The starting design is a 91-residue minibinder that lies across helices, strands and loops of its target, the quinol monooxygenase YgiN from Rhizobium.

Target sequence: MATNNNETAALAPTTYFIKFKVKPGKNADFEKAIGEVMDGVREKETGNVYCDLLRFPEDHQTYAIVERFKDVEASAIHAEGEHIETFKAAILKNDLLDGPPEVQDLAFIRSK

Starting binder: VELSPEQEEVIRRGKEALEEEGFDVFLNAALISGVGEYAILMVMIFPGGEMKTLWAVVIRNPDGSLSIEKFDTYKEAKDFMEEEIERKKAQ

Co-folded model of the target and the binder:
Amino acid sequence: MATNNNETAALAPTTYFIKFKVKPGKNADFEKAIGEVMDGVREKETGNVYCDLLRFPEDHQTYAIVERFKDVEASAIHAEGEHIETFKAAILKNDLLDGPPEVQDLAFIRSK
Amino acid sequence: VELSPEQEEVIRRGKEALEEEGFDVFLNAALISGVGEYAILMVMIFPGGEMKTLWAVVIRNPDGSLSIEKFDTYKEAKDFMEEEIERKKAQ
């Protein structure tokens, strides 16, 4: 009888590219708020593979996160985590963003 | 991890339906049964500047139509889908 991992192995890739348009004058506040998320990921999320904060050199108001999780459960833990709820609250309270985040899920192909 | 063409279709159609409702769908998280009729999608919305996340269970019905049920948590979505899979097995 063949081993069967089909039900769990067919989960979609959990790699994301996220862009944030930050309002003028809010860059430092945004970097602080997102930095606290990234600290939480490092300290608490054993299912995170990587999480990098980037900024576009031609547009200093646009930041990106590139992140990968080991599976959908790890993504759910991240999305529902206390540090994410704190970040969502900071975005709203301090009016950090110039519109909704742009999120793209990506198919993982390879890492070094 | 590879998705079948059937699972890719359920995900694609679920995303399209949710986007027509005004949701941004940004996670291709699929919890696949052995028949490929089910997907769980992470859905983000941004009402009034508030970032909110939901989970949608997308089901392809035997007649080819979709049913979509939304939940506040991944656990609720997963439990609902597993209950639906078991209910259909009992039919």
């Amino acid at each position: 009888m063949a081993t069967n991992n089909n039900e769990t192995a067919a989960l979609a890739p959990t790699t994301y590219f996220i862009k944030f348009k930050v309002k003028p004058g809010k860059n430092a506040d945004f970097e602080k708020a997102i930095g606290e998320v990234m600290d939480g990921v490092r300290e608490k999320e054993t299912g995170n593979v990587y999480c990098d904060l980037l900024r576009f050199p031609e547009d200093h108001q646009t930041y990106a996160i590139v992140e990968r999780f080991k599976d959908v459960e790890a993504s759910a833990i991240h999305a529902e985590g206390e540090h994410i709820e704190t970040f969502k609250a900071a975005i709203l309270k301090n009016d950090l963003l110039d519109g909704p985040p742009e999120v793209q899920d990506l198919a993982f192909i390879r890492s070094k | 991890v590879e998705l079948s063409p059937e699972q890719e279709e359920v995900i694609r159609r679920g995303k399209e339906a949710l986007e027509e409702e005004g949701f941004d769908v940004f996670l291709n998280a699929a919890l696949i049964s052995g028949v490929g009729e089910y997907a769980i999608l992470m859905v983000m919305i941004f009402p009034g500047g508030e970032m909110k996340t939901l989970w949608a269970v997308v089901i392809r019905n035997p007649d080819g139509s979709l049913s979509i049920e939304k939940f506040d948590t991944y656990k609720e979505a997963k439990d609902f889908m597993e209950e639906e899979i078991e209910r259909k097995k009992a039919q």

Every structure here is a prediction, and every change in binding is a computer model's judgement of it rather than a measurement.

Binder W55 and Y74 rest against the target helix bearing A76 and E80. Binder M44, F46 and M51 gather around target P101, while binder K15 and N28 make polar contacts with target D105. Binder L27 covers target Y16, and binder V1 meets A10 and L11 in the target's N-terminal tail. Each design is made from, and compared with, the reference: the best design so far, initially this one.

Q: What happens with the binder mutations P5->E and A29->S?

A: The modelled interface is essentially unchanged, and the reference stays. Position 5, in the first helix, has no lasting target contact with either side chain. The serine adds a hydroxyl to a loop but only grazes target Y16 and D105.

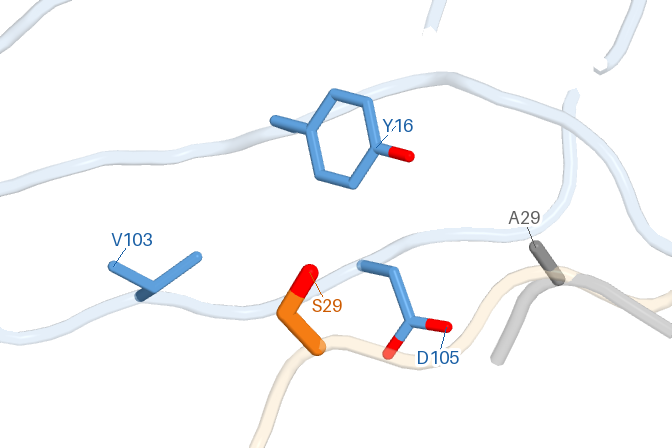
A29->S near target Y16, V103 and D105, with the old side chain gray, the new one orange and target residues blue. These views use one predicted model apiece and draw its polar contacts as dashes; the text goes by what most predictions agree on, which may be fewer bonds.

Q: What if A29->S is paired with L31->A?

A: Again the modelled interface holds level, so neither is kept. Binder S29 skims target D105. L31, in the second strand, has no stable contact to lose at this stage, and alanine just brushes target T14.

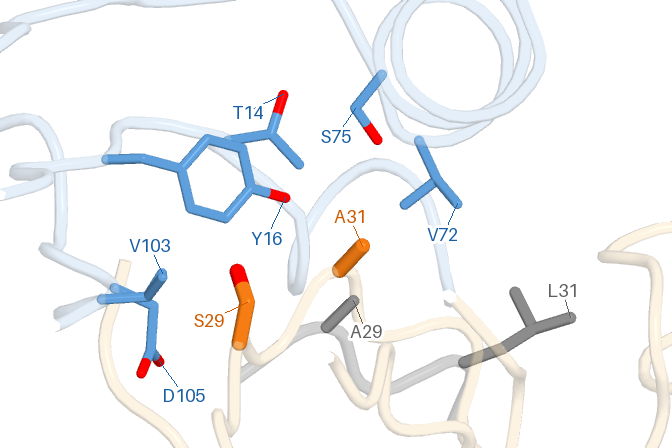
A29->S and L31->A, with target T14, Y16 and D105 among the nearby residues.

Q: How do K15->N and M51->W fare?

A: They make little difference to the modelled interface and are left behind. The larger tryptophan keeps methionine's contacts with target F87, K88 and P101 and adds target F20 and I91. Neutral N15, however, gives up the salt bridge to target D105, so gain and loss may cancel.

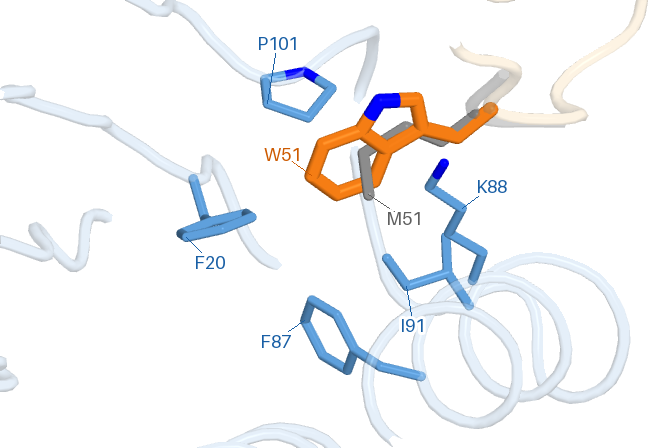
M51->W among target F20, F87, K88, I91 and P101.

Q: And K15->N with I32->Y and W55->K?

A: The modelled interface deteriorates sharply, and the reference stands. No reliable pose emerges, so only the old contacts offer clues. In the fourth strand, W55 lies against target A76 and hydrogen-bonds to target E80, a double role that flexible lysine may fill poorly. The bulkier tyrosine at 32, near the target's tail, could also contribute.

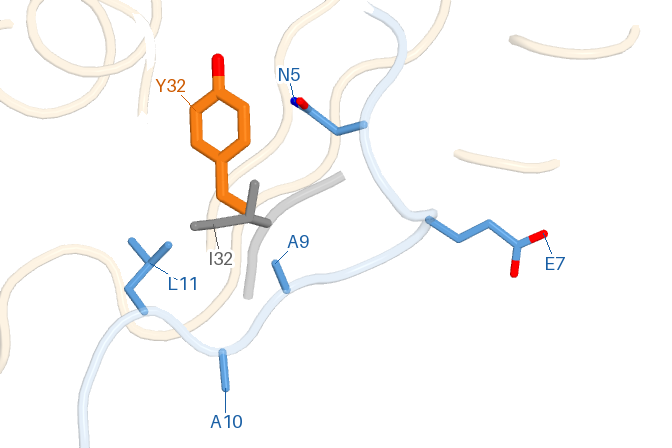
I32->Y beside target E7, A9, A10 and L11.

Q: What comes of L27->E, A29->S and G34->R?

A: The modelled interface improves, and all three enter the reference. Where G34 only grazes target E7, R34 lies along target N6 and E7 and hydrogen-bonds to the backbone of both, plausibly fastening the tail to the second strand. Binder S29 takes over from L27 against target Y16. E27 sits near target D105, normally an unfavorable meeting of negative charges, so not every mutation need be helping.

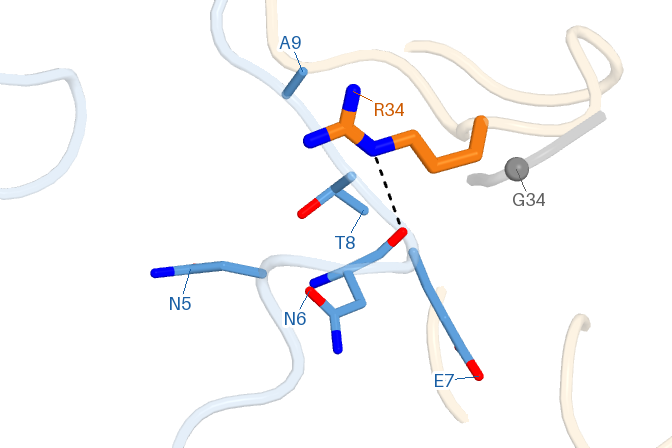
G34->R alongside target N5 through A9.

Q: What is the effect of S33->L and E86->Q?

A: This pair makes the modelled interface deteriorate and is dropped. Q86, in the second helix, removes a negative charge near target E7, while L33, like serine, only brushes the tail. Elsewhere, binder L3 and I11 lose target L11 and binder K15 loses its salt bridge, which may outweigh any relief of repulsion.

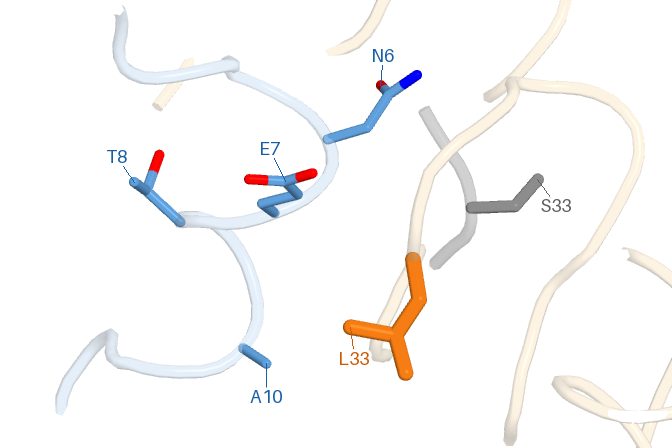
S33->L near target N6, E7, T8 and A10.

Q: Where do P5->E, E6->I and F46->R lead?

A: The modelled interface deteriorates greatly, with no dependable pose, and the reference remains. Positions 5 and 6 have no regular target contact in the reference, whereas F46, in the third strand, nestles against target I91, L97 and G99 through P101. Placing a charge on that nonpolar patch may be costly in this setting, though the design does not isolate it.

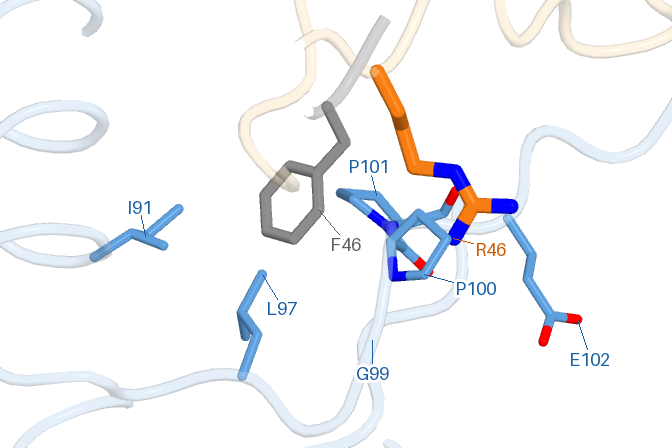
F46->R overlaid on the reference pose, by target I91, L97, P100 and P101.

Q: How about E27->R, I32->V and K89->E?

A: A large deterioration of the modelled interface rules these out. The binder shifts, with R27 meeting target E102 and V103, and V32 touching target V72 instead of pairing with the backbone of target A9. Reversing the charge at 89 removes a salt bridge to target E7. A disturbed hold on the tail is a likely explanation.

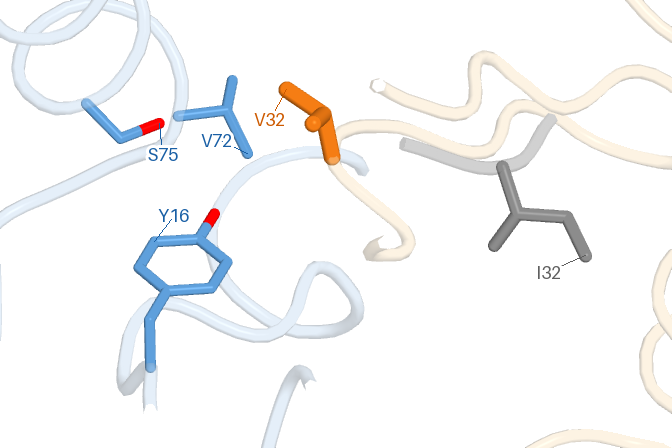
I32->V in the new pose, with target Y16, V72 and S75.

Q: What do F46->Y, E86->Q and K89->E do together?

A: The modelled interface deteriorates, so none is retained. Y46 hydrogen-bonds to the backbone of target P101 but, in a shifted pose, loses phenylalanine's packing against target I91 and L97. The helix mutations remove both a repulsion and a salt bridge with target E7. Either site could account for the decline.

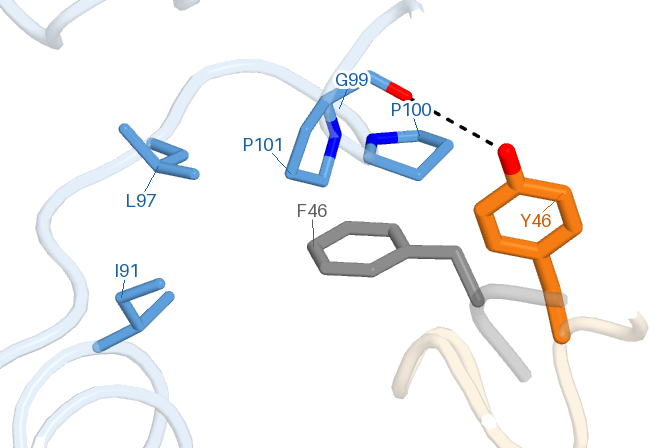
F46->Y beside target I91, L97, G99, P100 and P101.

Q: What follows from E6->I and G48->R?

A: The modelled interface improves, making this the reference. Neither I6 in the first helix nor R48 in a loop holds a target contact, so their own contacts do not explain it. Elsewhere, binder F26, E27 and N28 gain interactions with target D105 as binder K15 lets go, suggesting an indirect effect.

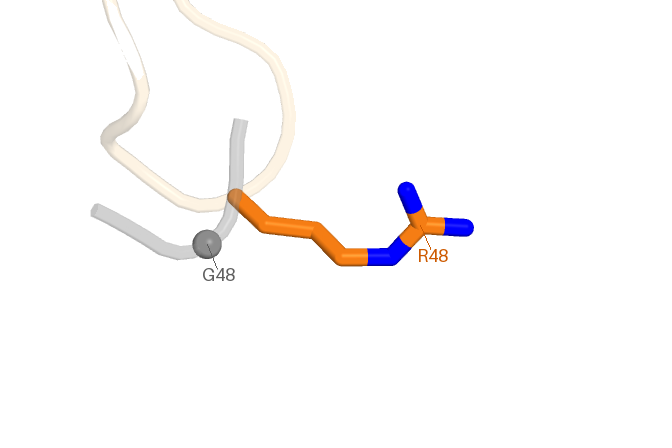
G48->R, with no target residue near enough to draw.

Q: How does the design with F26->Y, L31->T and Y74->L compare?

A: Its modelled interface deteriorates severely, leaving no trustworthy pose, and it is discarded. In the reference, F26 touches target V103 and D105, L31 touches target T8 and A10, and Y74 spreads over target V72, E73 and A76. Extra polarity at the first two sites, or loss of the broad ring at the third, could spoil that packing.

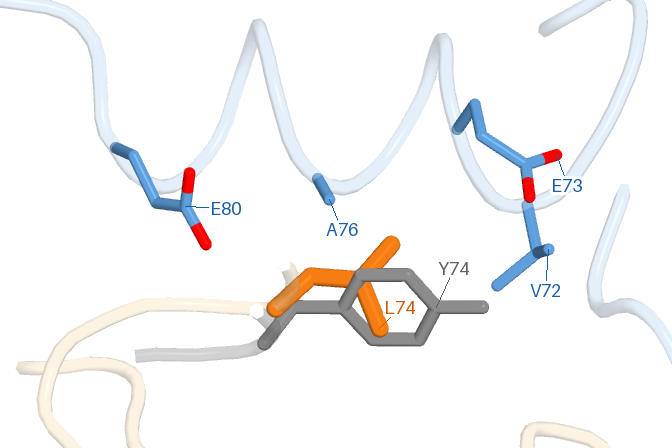
Y74->L facing target V72, E73, A76 and E80.

Q: Suppose the mutations are L31->P, R34->P and I85->V?

A: The modelled interface deteriorates steeply, and the reference is unchanged. Proline lacks a backbone NH and fits poorly within strands, so two of them probably distort the second strand. Packing on the tail fades, and backbone bonds vanish between binder 34 and target E7 and between binder A30 and target L11. V85 loses only glancing contacts.

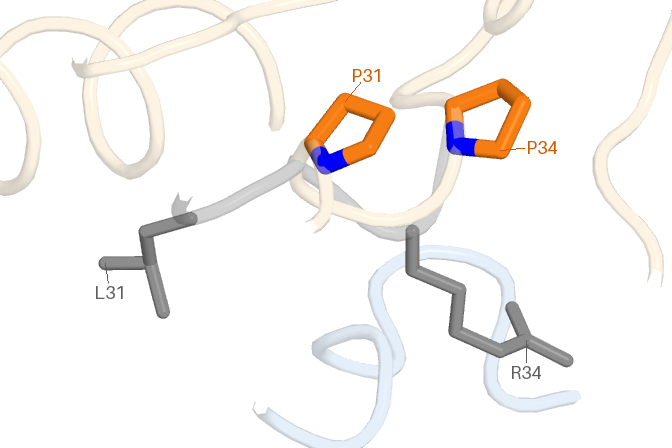
L31->P and R34->P, with no target residue within drawing range.

Q: What about F26->S, I40->V and F46->R?

A: Here the modelled interface improves, and the reference takes all three. S26 replaces ring packing with a hydrogen bond to target D105, a natural pairing of hydroxyl and carboxylate. Position 40 stays out of contact. R46 leans on target V103, whereas F46 by now packs only against target P100. Since F46->R also appears in a design that fares far worse, its effect seems to depend on the surrounding mutations.

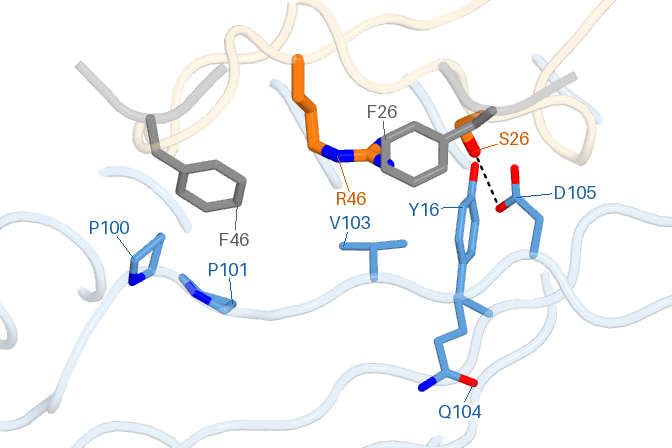
F26->S and F46->R with target P100, V103, D105 and their neighbors.

Q: What results from I32->Q, S33->K and M44->T?

A: The modelled interface deteriorates markedly, and none carries forward. K33 gains a salt bridge to target E7, but Q32 loses isoleucine's backbone bond to target A9 and its packing against target L11. Binder V1, L3 and I11 also release that leucine, while T44 loses only faint contacts. A salt bridge apparently cannot replace the hydrophobic cluster.

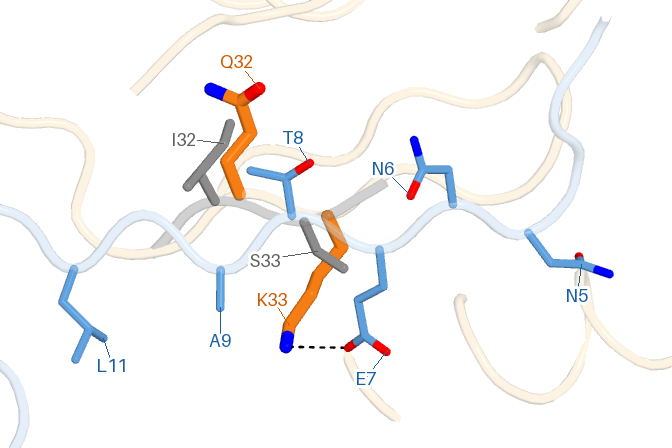
S33->K and I32->Q along target E7, T8, A9 and L11.

Q: How do L3->R, V25->T and N28->T play out?

A: The modelled interface deteriorates by a wide margin, so the reference holds. N28's amide hydrogen-bonds to the backbone of target T15 and L106, and the shorter threonine makes neither bond, which may be the main cost. R3 still touches target L11, though binder V1 no longer does, and T25 loses a marginal contact with target D105.

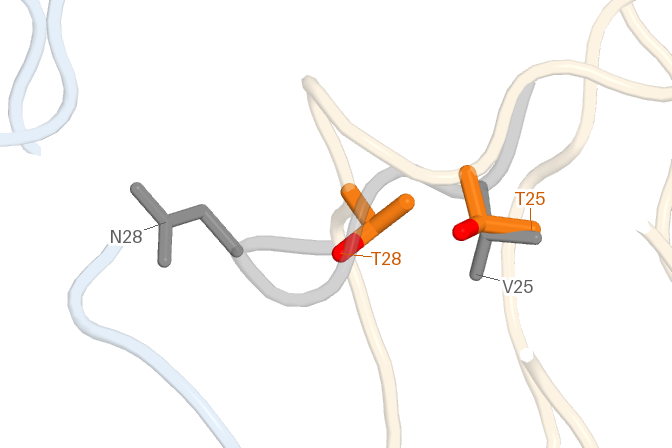
N28->T and V25->T, with no target residue close enough to show.

Q: And N28->F with V35->M and G49->F?

A: The modelled interface deteriorates, and these too are set aside. F28 packs against target A12, Y16 and L106, but its ring cannot supply asparagine's hydrogen bonds, and the packing seems not to compensate fully. Despite their added bulk, M35 and F49 find no lasting partner.

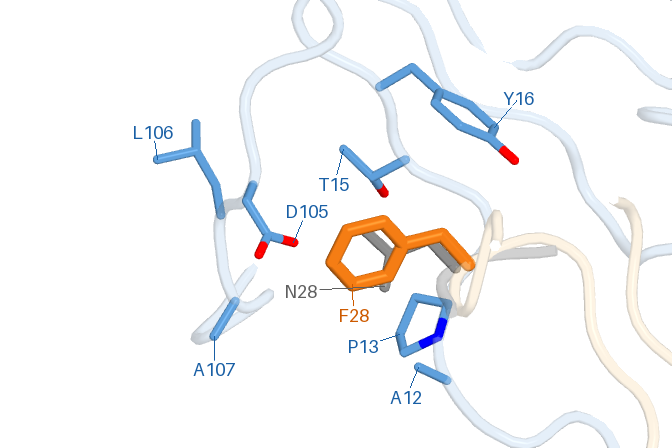
N28->F among target A12, T15, Y16 and L106.

Q: What do S29->M, I32->W and T73->R bring?

A: They bring a large deterioration in the modelled interface and are not kept. W32 preserves the backbone bond to target A9, and R73 gains a salt bridge to target E80. M29, however, swaps serine's hydrogen bonds to target Y16 and S75 for packing, and neighboring N28 loses its bond to target T15. The loop may be too crowded.

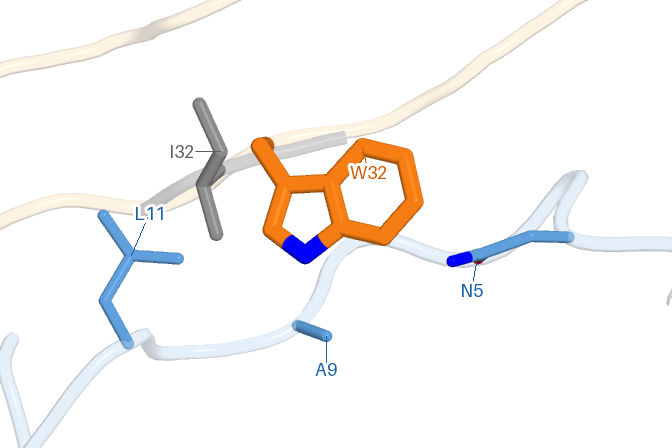
I32->W next to target N5, A9 and L11.

Q: What happens with S29->D, L31->R and M81->V?

A: The modelled interface deteriorates strongly, leaving the reference in place. D29 keeps serine's hydrogen bonds but brings a negative charge close to target D105. R31 and V81 lose touch with target T8, and binder V1 leaves target L11. Both repulsion and a looser tail are plausible causes.

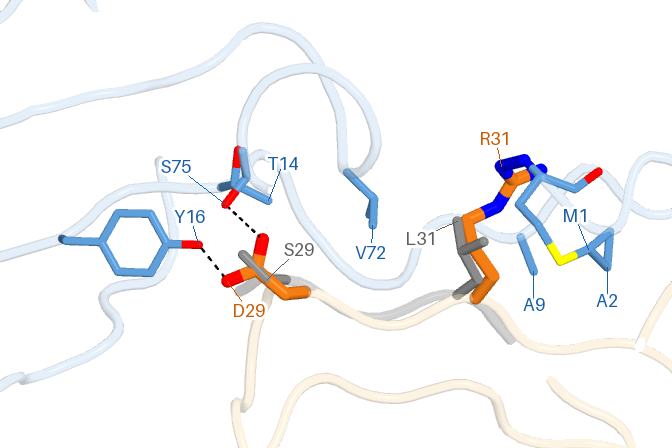
S29->D and L31->R near target T14, Y16, V72 and S75.

The best design overall carries E6->I, F26->S, L27->E, A29->S, G34->R, I40->V, F46->R and G48->R. Its interface is predicted with confidence and is greatly improved over the start.

Final binder: VELSPIQEEVIRRGKEALEEEGFDVSENSALISRVGEYAVLMVMIRPRGEMKTLWAVVIRNPDGSLSIEKFDTYKEAKDFMEEEIERKKAQ

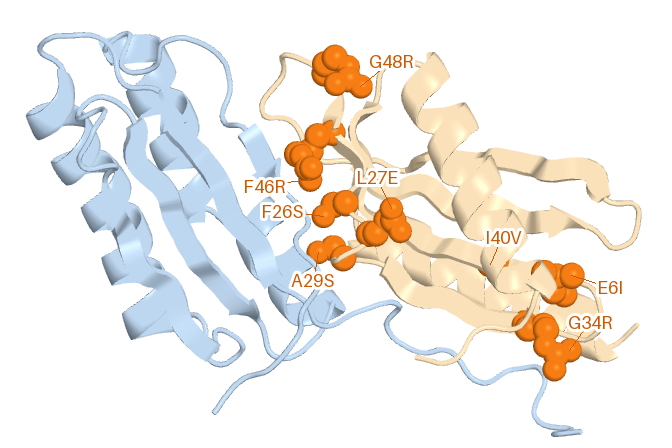
The final complex, with the target pale blue, the binder pale orange and the side chains that differ from the start as orange spheres.

Against this target, the predictions favor a binder that pairs a strand with the N-terminal tail. Binder A30 and I32 bond to the backbone of target L11 and A9, while nonpolar V1, L3, I11 and I32 of the binder surround target L11. They also favor compact, neutral hydrogen-bonding side chains in the preceding binder loop: S26 for target D105, N28 for the backbone of target T15 and L106, and S29 for target Y16 and S75. Aromatic W55 and Y74 cover the target helix around A76, and hydrophobic M51 sits against target K88, I91 and P101, where tryptophan also appears tolerated.

Because the mutations come in groups, the warnings are inferences. The predictions disfavor prolines in the pairing strand, replacing binder I32 or N28, bulk or negative charge at binder 29, and removing the rings at binder 55 and 74. New salt bridges do not rescue designs that give up the tail contacts or the loop's hydrogen bonds.